Side-chain replacements in a nanobody against a CarD-like protein

The target is a CarD-like/TRCF RNAP-interacting domain-containing protein from Bacillota.

Target sequence: MNKPSKSKEEKKDAPQFPTYKGKPLVRCGDVIYYGSMRDKYVIKLEIKSKKRVLDMDVADKVTIQLMYTDPDIRSRKQIVKSSIKDGLYLAMDIADAWLERALAE

Starting nanobody, numbered sequentially along the chain: QVQLQESGGGLVQAGGSLRLSCAAAGRTSSIYTYGWFRQAPGKEREFVGTMSTDGLFLYYADSVKGRFIISRDNAKNTVYLQMNSLKPEDTAVYYCAASREVGKDASYYKYWGQGTQVTVSS

Predicted starting complex, target first:
């Protein structure tokens, strides 16, 4: 399977991803990509642990990685920054700050 | 194209419990996030809590944390707010909201219900 991002295209029937602060969230199992693969950088969030709260499994430890989107960069060099946070909402706040700063440079 | 209807409000004594329901109808596949908000007379609308349909995003306002529990019945497109250890300051009209967008601020929510009154007497 190739990278999920493609050239910009608006289609009436295409499914829409959920968003955070206007940027898409694309989930693949316990991994969430935040932002666009068309940009120079994207955020990779990985849910490392969950805790049971009543009938729900809620994200507990979440790794945040700011990454280059260029597939020709070697994998260990694709990660620009990394952190681990408690819970997905805190992780998203940090992720958005990193991504906005990186895309502004 | 999404309709939300709250129910379950009423009068309850301090220390009591109440469960609100929010039924979603229409194009519910466009919903990723449910939010609960409340508004007391003369006050601005206040965030209560939010939950995504996959359970990944779950957050409560500090004023209700540990007392209120959001849950969901996926089969019925219904989200619930279980309110325990109720206090008179919880008295408000409670609103269910929904969006594809994740967020704690009311501006992130596109669809809103009509509200249900909760009154907590001392």
């Amino acid at each position: 399977m190739n990278k999920p991002s493609k050239s910009k295209e608006e289609k009436k029937d295409a499914p829409q991803f959920p968003t955070y602060k206007g940027k898409p969230l694309v989930r693949c199992g316990d991994v969430i990509y935040y932002g666009s693969m068309r940009d120079k950088y994207v955020i990779k969030l990985e849910i490392k642990s969950k805790k049971r709260v009543l009938d729900m499994d809620v994200a507990d430890k979440v790794t945040i990685q700011l990454m280059y989107t260029d597939p020709d960069i070697r994998s260990r060099k694709q990660i620009v920054k990394s952190s681990i946070k408690d819970g997905l909402y805190l992780a998203m706040d940090i992720a958005d700050a990193w991504l906005e700063r990186a895309l502004a440079e | 194209q999404v309709q939300l209807q709250e129910s379950g409000g009423g009068l309850v004594q301090a220390g009591g419990s109440l469960r609100l329901s929010c039924a979603a109808a229409g194009r519910t596949s466009s919903i990723y996030t449910y939010g609960w908000f409340r508004q007391a007379p003369g006050k601005e609308r206040e965030f209560v809590g939010t939950m995504s349909t996959d359970g990944l995003f779950l957050y409560y306002a500090d004023s209700v944390k540990g007392r209120f529990i959001i849950s969901r019945d996926n089969a019925k497109n219904t989200v619930y707010l279980q309110m325990n250890s109720l206090k008179p300051e919880d008295t408000a009209v409670y609103y269910c909201a929904a969006s594809r967008e994740v967020g704690k601020d009311a501006s992130y929510y596109k669809y809103w219900g009509q509200g249900t009154q909760v009154t907590v007497s001392s």

All structures and binding effects here are predictions from computer-modelled interfaces, not measurements.

How does predicted binding shift, if at all, on changing the binder's phenylalanine 57 to tryptophan?

Result: It shifts downward. In the starting design, the first incumbent, Phe57 of CDR2 lies against the target's Leu25, Leu88, Tyr89 and Met92. The variant cannot be placed reliably, perhaps because tryptophan's double ring is too bulky for this hydrophobic patch. Phe57 stays.

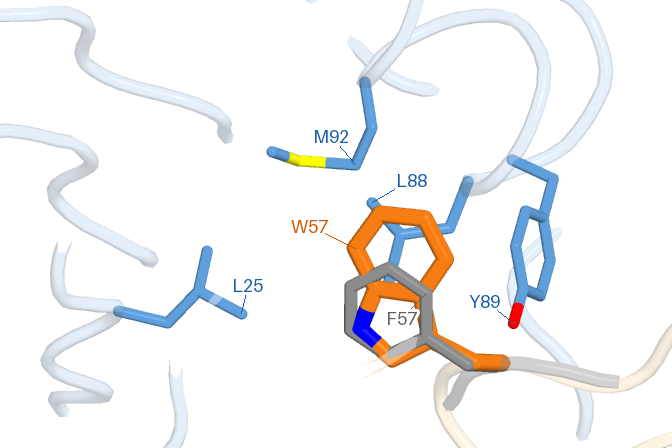
Phenylalanine 57 to tryptophan, overlaid on the earlier pose near target Leu25, Leu88, Tyr89 and Met92, with the old side chain gray, the new one orange and target residues blue. These views use one predicted model apiece and draw its polar contacts as dashes; a bond that most other predictions lack is treated as absent in the text.

Do leucine 58 to valine and lysine 104 to arginine together make a better or a worse predicted binder?

Result: A better one, and the new incumbent. In CDR2, valine keeps leucine's contact with the target's Val58. In CDR3, arginine rests on target Tyr89 as lysine did and adds a salt bridge to Asp93 on the same helix. That charge pair is a plausible source of the gain, but either replacement could contribute.

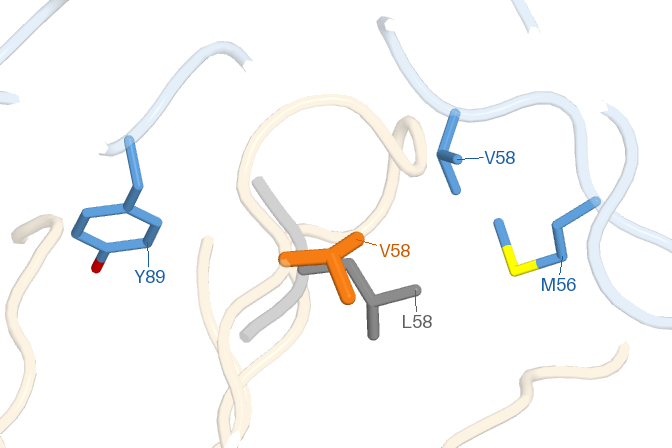
Leucine 58 to valine, with target Met56, Val58 and Tyr89.

Is the modelled interaction likely to be reinforced by glutamate 101 to threonine?

Result: No, it is likely left much as it is. Glu101 in CDR3 only grazes target Thr19, whereas threonine hydrogen-bonds to both its side chain and its backbone. Meanwhile the binder's Arg100 loses contact with target Phe17, which may offset the gain. The incumbent keeps Glu101.

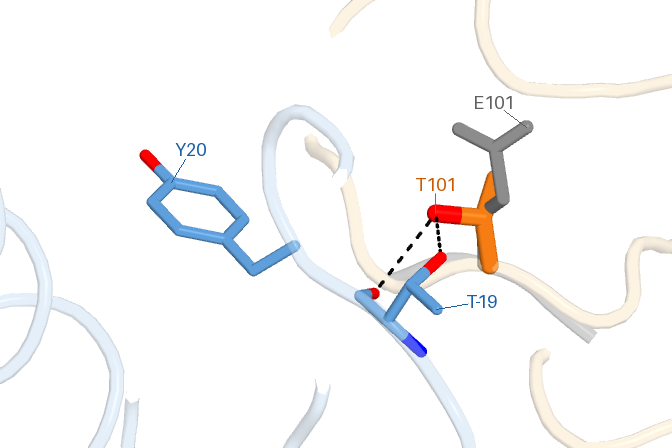
Glutamate 101 to threonine, with target Thr19 and Tyr20.

Does leucine 56 to valine represent an improvement in predicted binding?

Result: No, it is about level with the incumbent, which stays. Leu56 in CDR2 touches the target's Arg27, Ile47 and Leu88, while the shorter valine reaches only Arg27. The binder's Thr50 and Gly103 also lose their contacts with target Tyr89, and its Glu101 gains a hydrogen bond to Thr19. The contacts do not explain why these losses cost so little.

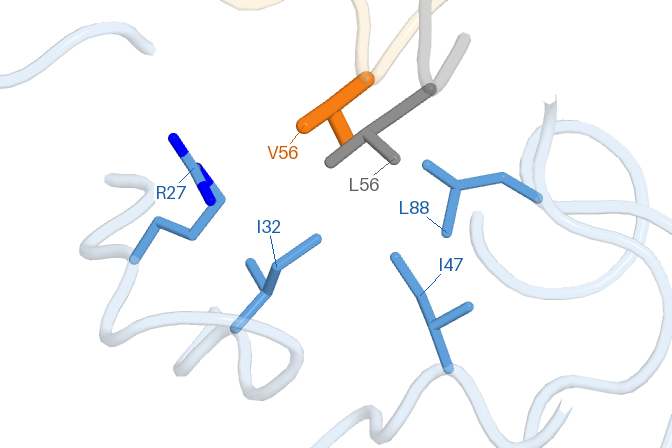
Leucine 56 to valine, with target Arg27, Ile32, Ile47 and Leu88.

How is arginine 104 to isoleucine expected to change binding?

Result: It erodes binding severely, and Arg104 is kept. Arginine lies along target Tyr89 and pairs with Asp93; with isoleucine, no dependable bound arrangement emerges. Since lysine also supports a complex, the site probably favors a long, positive side chain over a short, branched, uncharged one.

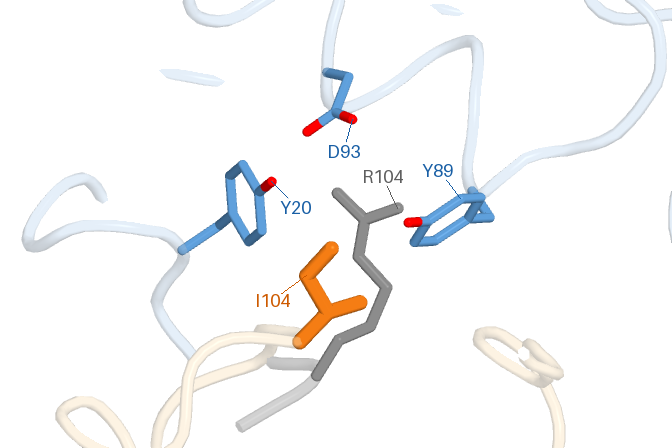
Arginine 104 to isoleucine, with target Tyr20, Tyr89 and Asp93.

Which way, if either, does computed binding shift with glycine 103 to valine?

Result: Sharply downward, so Gly103 remains. This CDR3 glycine hydrogen-bonds through its backbone to target Tyr89, and the variant has no convincing fit. Glycine allows close approach and backbone angles that other residues disfavor, and valine may take away either.

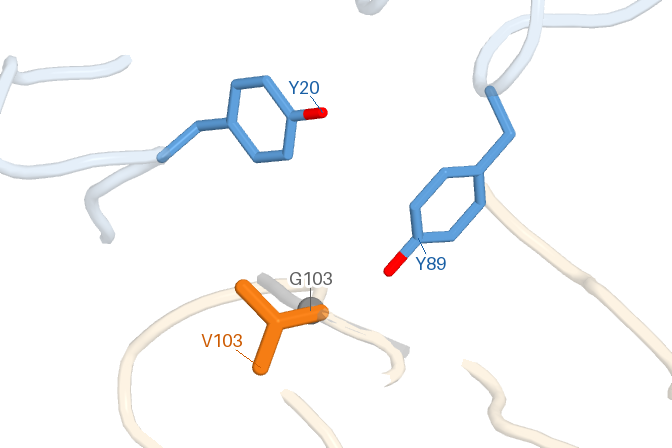
Glycine 103 to valine, overlaid on the earlier pose near target Tyr20 and Tyr89.

Does threonine 50 to tyrosine make the nanobody a better or a worse binder in the model?

Result: A far worse one, and it is dropped. The small Thr50 of CDR2 sits against target Tyr89, while the variant's position on the target is uncertain. A large aromatic ring plausibly competes for the space that Tyr89 occupies.

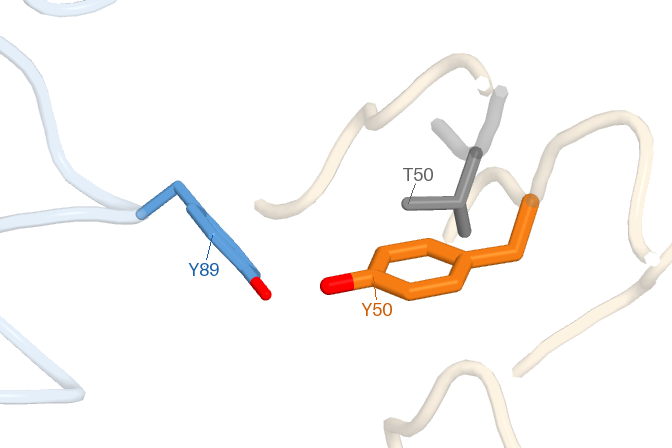
Threonine 50 to tyrosine, with target Tyr89.

Is the predicted interaction reinforced by tyrosine 59 to aspartate together with glutamate 101 to leucine?

Result: No, it is badly undermined, and neither is adopted. The binder's Tyr59, in CDR2, leans on target Tyr89, and Glu101 just brushes Thr19. The variant yields no trustworthy complex. Aspartate trades an aromatic surface for a charge, and leucine's side chain cannot hydrogen-bond to Thr19, so either could be responsible.

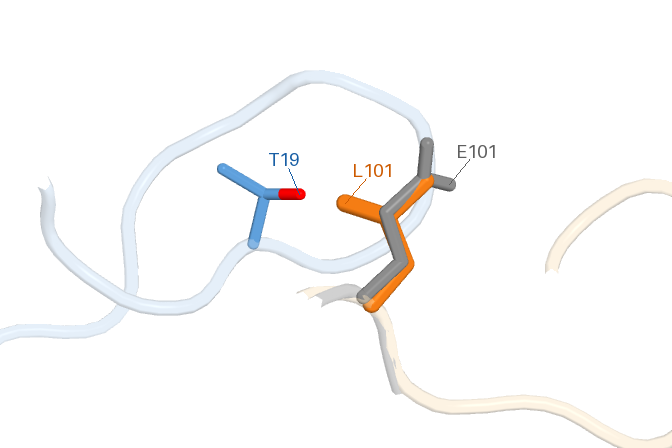
Glutamate 101 to leucine, overlaid on the earlier pose near target Thr19.

Does the leucine 56 to glutamate variant improve on the incumbent's modelled binding?

Result: No, it is a large regression, and Leu56 stays. Leucine meets target Arg27, Ile47 and Leu88; with glutamate the nanobody has no well-defined placement. Although Arg27 offers a positive partner, a charge beside the hydrophobic residues is probably costly. That would fit with the nonpolar valine being tolerated.

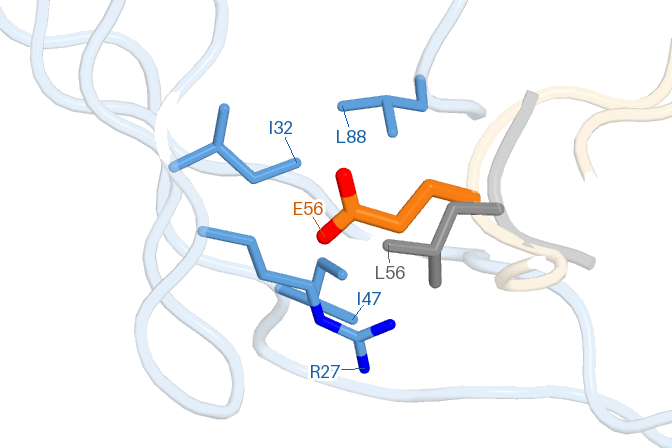
Leucine 56 to glutamate, overlaid on the earlier pose near target Arg27, Ile32, Ile47 and Leu88.

Briefly, what do threonine 50 to isoleucine and phenylalanine 57 to valine together do to predicted binding?

Result: They erode it greatly, and both are discarded. The binder's Thr50 and Phe57 each touch target Tyr89, with Phe57 also covering Leu25, Leu88 and Met92. No reliable complex is found for the variant. Isoleucine may crowd Tyr89, or valine may leave the hydrophobic patch underfilled; their effects cannot be separated.

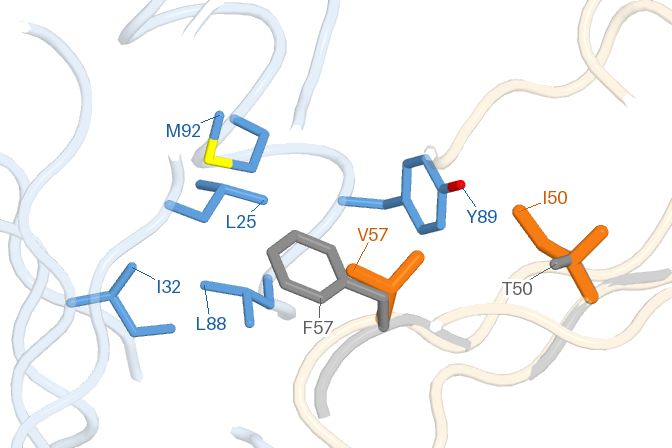
Phenylalanine 57 to valine and threonine 50 to isoleucine, overlaid on the earlier pose near target Leu25, Ile32, Leu88, Tyr89 and Met92.

How does modelled binding shift with aspartate 54 to glutamine plus arginine 100 to tryptophan?

Result: It falls steeply, and the incumbent stands. Asp54 in CDR2 forms a salt bridge with target Arg27. Arg100 in CDR3 hydrogen-bonds to target Gln16 and lies along Gln16, Phe17 and Pro18. The variant cannot be positioned with confidence. The lost charge pair, the bulky ring against the target's loop, or both could account for this.

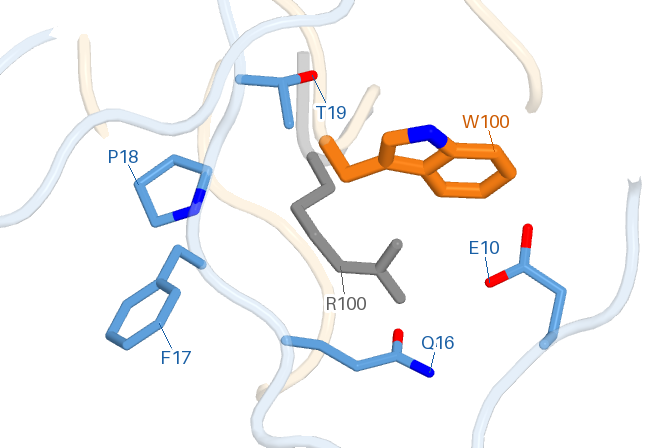
Arginine 100 to tryptophan, overlaid on the earlier pose near target Glu10, Gln16, Phe17, Pro18 and Thr19.

Is a better or a worse binder expected from valine 102 to arginine?

Result: A much worse one, which is not kept. Val102 in CDR3 makes a backbone-to-backbone hydrogen bond with target Thr19 and nestles among Tyr20, Leu25 and Tyr89. Arginine gives no credible bound structure, probably because it brings a charge into largely nonpolar surroundings.

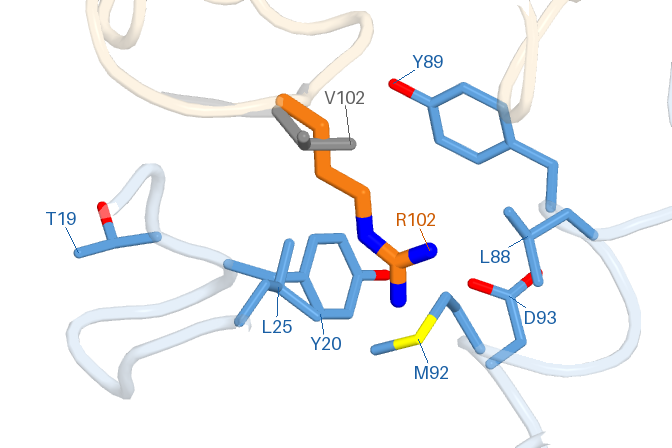
Valine 102 to arginine, overlaid on the earlier pose near target Thr19, Tyr20, Leu25, Leu88, Tyr89, Met92 and Asp93.

Is tyrosine 108 to threonine likely to reinforce the computed interaction?

Result: Yes, it is likely reinforced, and this variant becomes the incumbent. Tyr108 in CDR3 only skims target Lys21, and threonine makes no lasting contact with the target. Elsewhere, the binder's Arg27 gains a salt bridge to target Asp13. The benefit may be indirect, as the contacts at position 108 do not account for it.

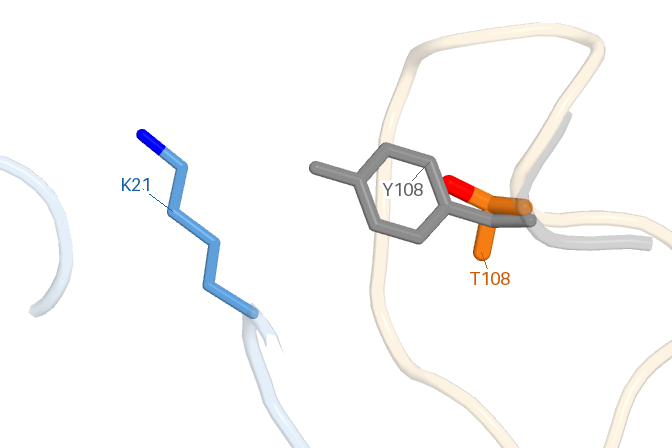
Tyrosine 108 to threonine, with target Lys21.

Do glycine 55 to serine and glutamate 101 to aspartate together represent an improvement in predicted binding?

Result: Yes, a large improvement, and both enter the incumbent. Ser55 in CDR2, like the glycine, only lightly touches the target from Met56 to Ala59. Where Glu101 grazed target Thr19, the shorter Asp101 sits against it and hydrogen-bonds to its side chain and backbone. The binder's framework Ser71 now meets target Met56 and Arg104 hydrogen-bonds to Tyr20, while Leu56 leaves Leu88.

A short polar side chain seems to suit Thr19. Yet threonine at 101 made similar bonds without an overall gain, so the credit cannot go to those bonds, or to either replacement, alone.

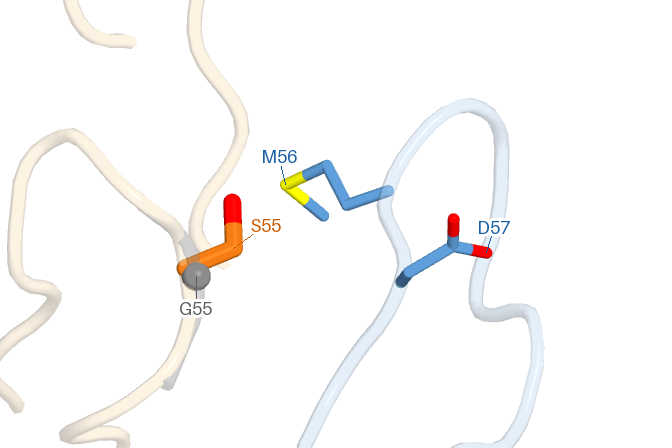
Glycine 55 to serine, with target Met56 and Asp57.

Put simply, how does valine 102 to phenylalanine change modelled binding?

Result: It boosts binding, and Phe102 joins the incumbent. The backbone bond to target Thr19 and the contacts with Tyr20 and Leu25 persist, while the ring reaches Pro18 and gives up Tyr89. The site evidently has room, and a larger nonpolar side chain probably fills it better.

CDR2 adjusts too. The binder's Leu56 trades target Arg27 for Lys50 and gains a backbone-to-backbone hydrogen bond with Ala59, Tyr59 reaches target Leu90, and Phe57 loses Leu25. Some of the gain may come from this resettling.

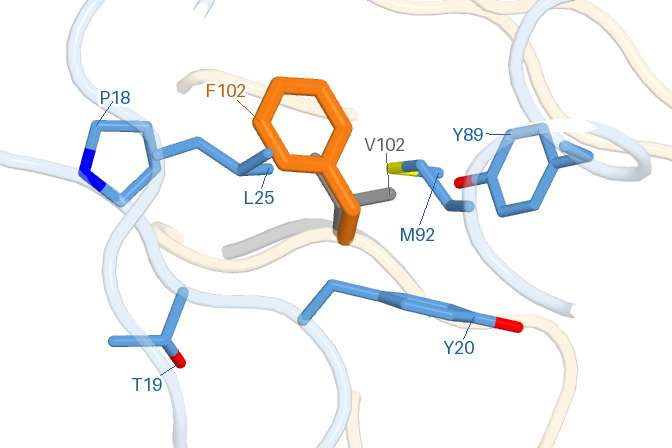
Valine 102 to phenylalanine, with target Pro18, Thr19, Tyr20, Leu25, Tyr89 and Met92.

What shift in predicted binding, if any, follows from valine 58 to leucine?

Result: A large shift downward, so valine is retained. The binder's Val58 rests against the target's Val58, and restoring leucine leaves the complex poorly determined. Leucine made that same contact in the starting design, so its cost seems to depend on context. The intervening replacements may have left less room for it.

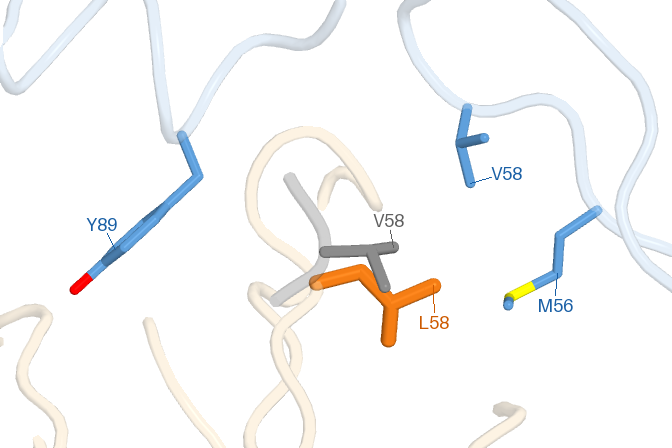
Valine 58 to leucine, with target Met56, Val58 and Tyr89.

Does phenylalanine 102 to tyrosine give a better or a worse computed binder?

Result: Neither; it stays comparable, and the incumbent keeps Phe102. Tyrosine preserves the contacts with target Pro18, Tyr20 and Leu25 and the backbone bond to Thr19. It also touches Tyr89, and the binder's Phe57 regains Leu25. The shared ring appears to do the work, with the hydroxyl accommodated but forming no hydrogen bond to the target.

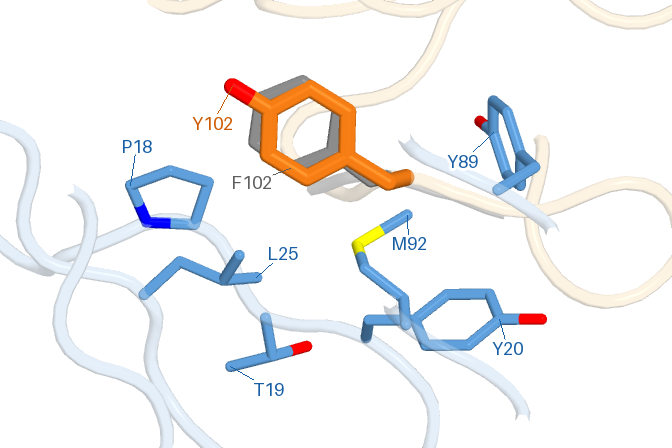
Phenylalanine 102 to tyrosine, with target Pro18, Thr19, Tyr20, Leu25, Tyr89 and Met92.

Would glycine 103 to threonine be expected to reinforce the interaction?

Result: No, it is heavily undermined, and Gly103 stays. Glycine's backbone still hydrogen-bonds to target Tyr89, whereas the variant has no dependable placement. Polar threonine fares like nonpolar valine, which suggests a problem of space or backbone shape. Both branch close to the backbone, so smaller side chains remain untested.

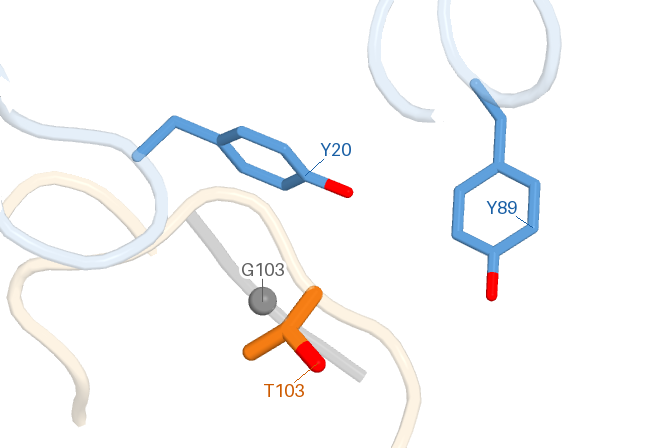
Glycine 103 to threonine, with target Tyr20 and Tyr89.

Does phenylalanine 57 to tyrosine represent an improvement in modelled binding?

Result: No, a major regression, and Phe57 is kept. Its ring now sits among target Ile32, Leu88, Tyr89 and Met92, and with tyrosine no convincing complex forms in the model. The hydroxyl may be buried without a partner or simply lack room. Together with the tryptophan result, this suggests a snug, nonpolar pocket.

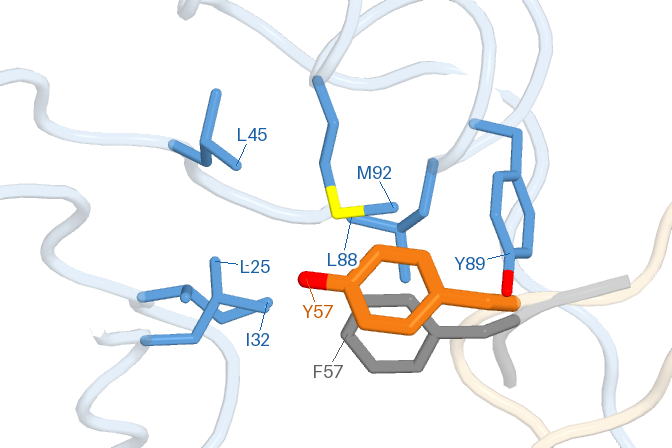
Phenylalanine 57 to tyrosine, overlaid on the earlier pose near target Leu25, Ile32, Leu45, Leu88, Tyr89 and Met92.

The best design overall carries Ser55, Val58, Asp101, Phe102, Arg104 and Thr108. It is predicted to bind far better than the starting nanobody, and its interface is modelled with confidence.

Final sequence: QVQLQESGGGLVQAGGSLRLSCAAAGRTSSIYTYGWFRQAPGKEREFVGTMSTDSLFVYYADSVKGRFIISRDNAKNTVYLQMNSLKPEDTAVYYCAASRDFGRDASTYKYWGQGTQVTVSS

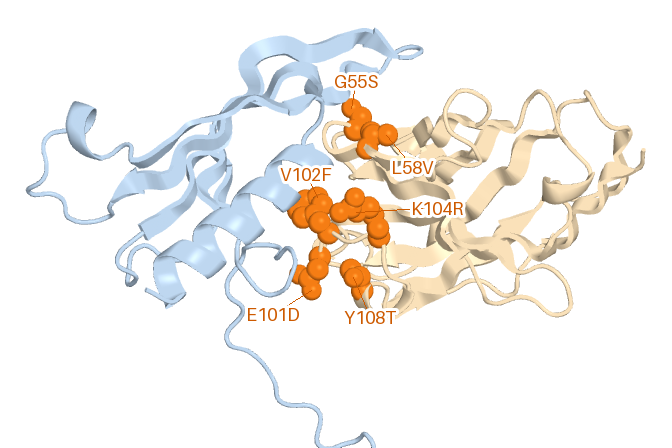
The whole final complex, with the target pale blue, the binder pale orange and side chains that differ from the start as orange spheres.

The predictions favor a binder that closely surrounds the target's helical Tyr89. That means phenylalanine at 57 for the hydrophobic pocket of Ile32, Leu88 and Met92, small threonine at 50, tyrosine at 59, glycine at 103, and arginine at 104 reaching Asp93. Along the target's loop from Pro18 to Tyr20, they favor phenylalanine or tyrosine at 102 and a short polar residue at 101, with aspartate the best seen, in company with Ser55.

Against the target's strands, the preferred design has a nonpolar residue at 56, compact valine at 58, and Asp54 paired with target Arg27. Its Ser55 ends up against target Met56 and hydrogen-bonded to the backbone of Asp57. At the edge, threonine is favored over tyrosine at 108.

The predictions argue against a charge at binder position 56 or 102, a bulky ring at 50, a larger or more polar ring at 57, branched side chains at 103, isoleucine at 104, and leucine at 58 once the other replacements are in place.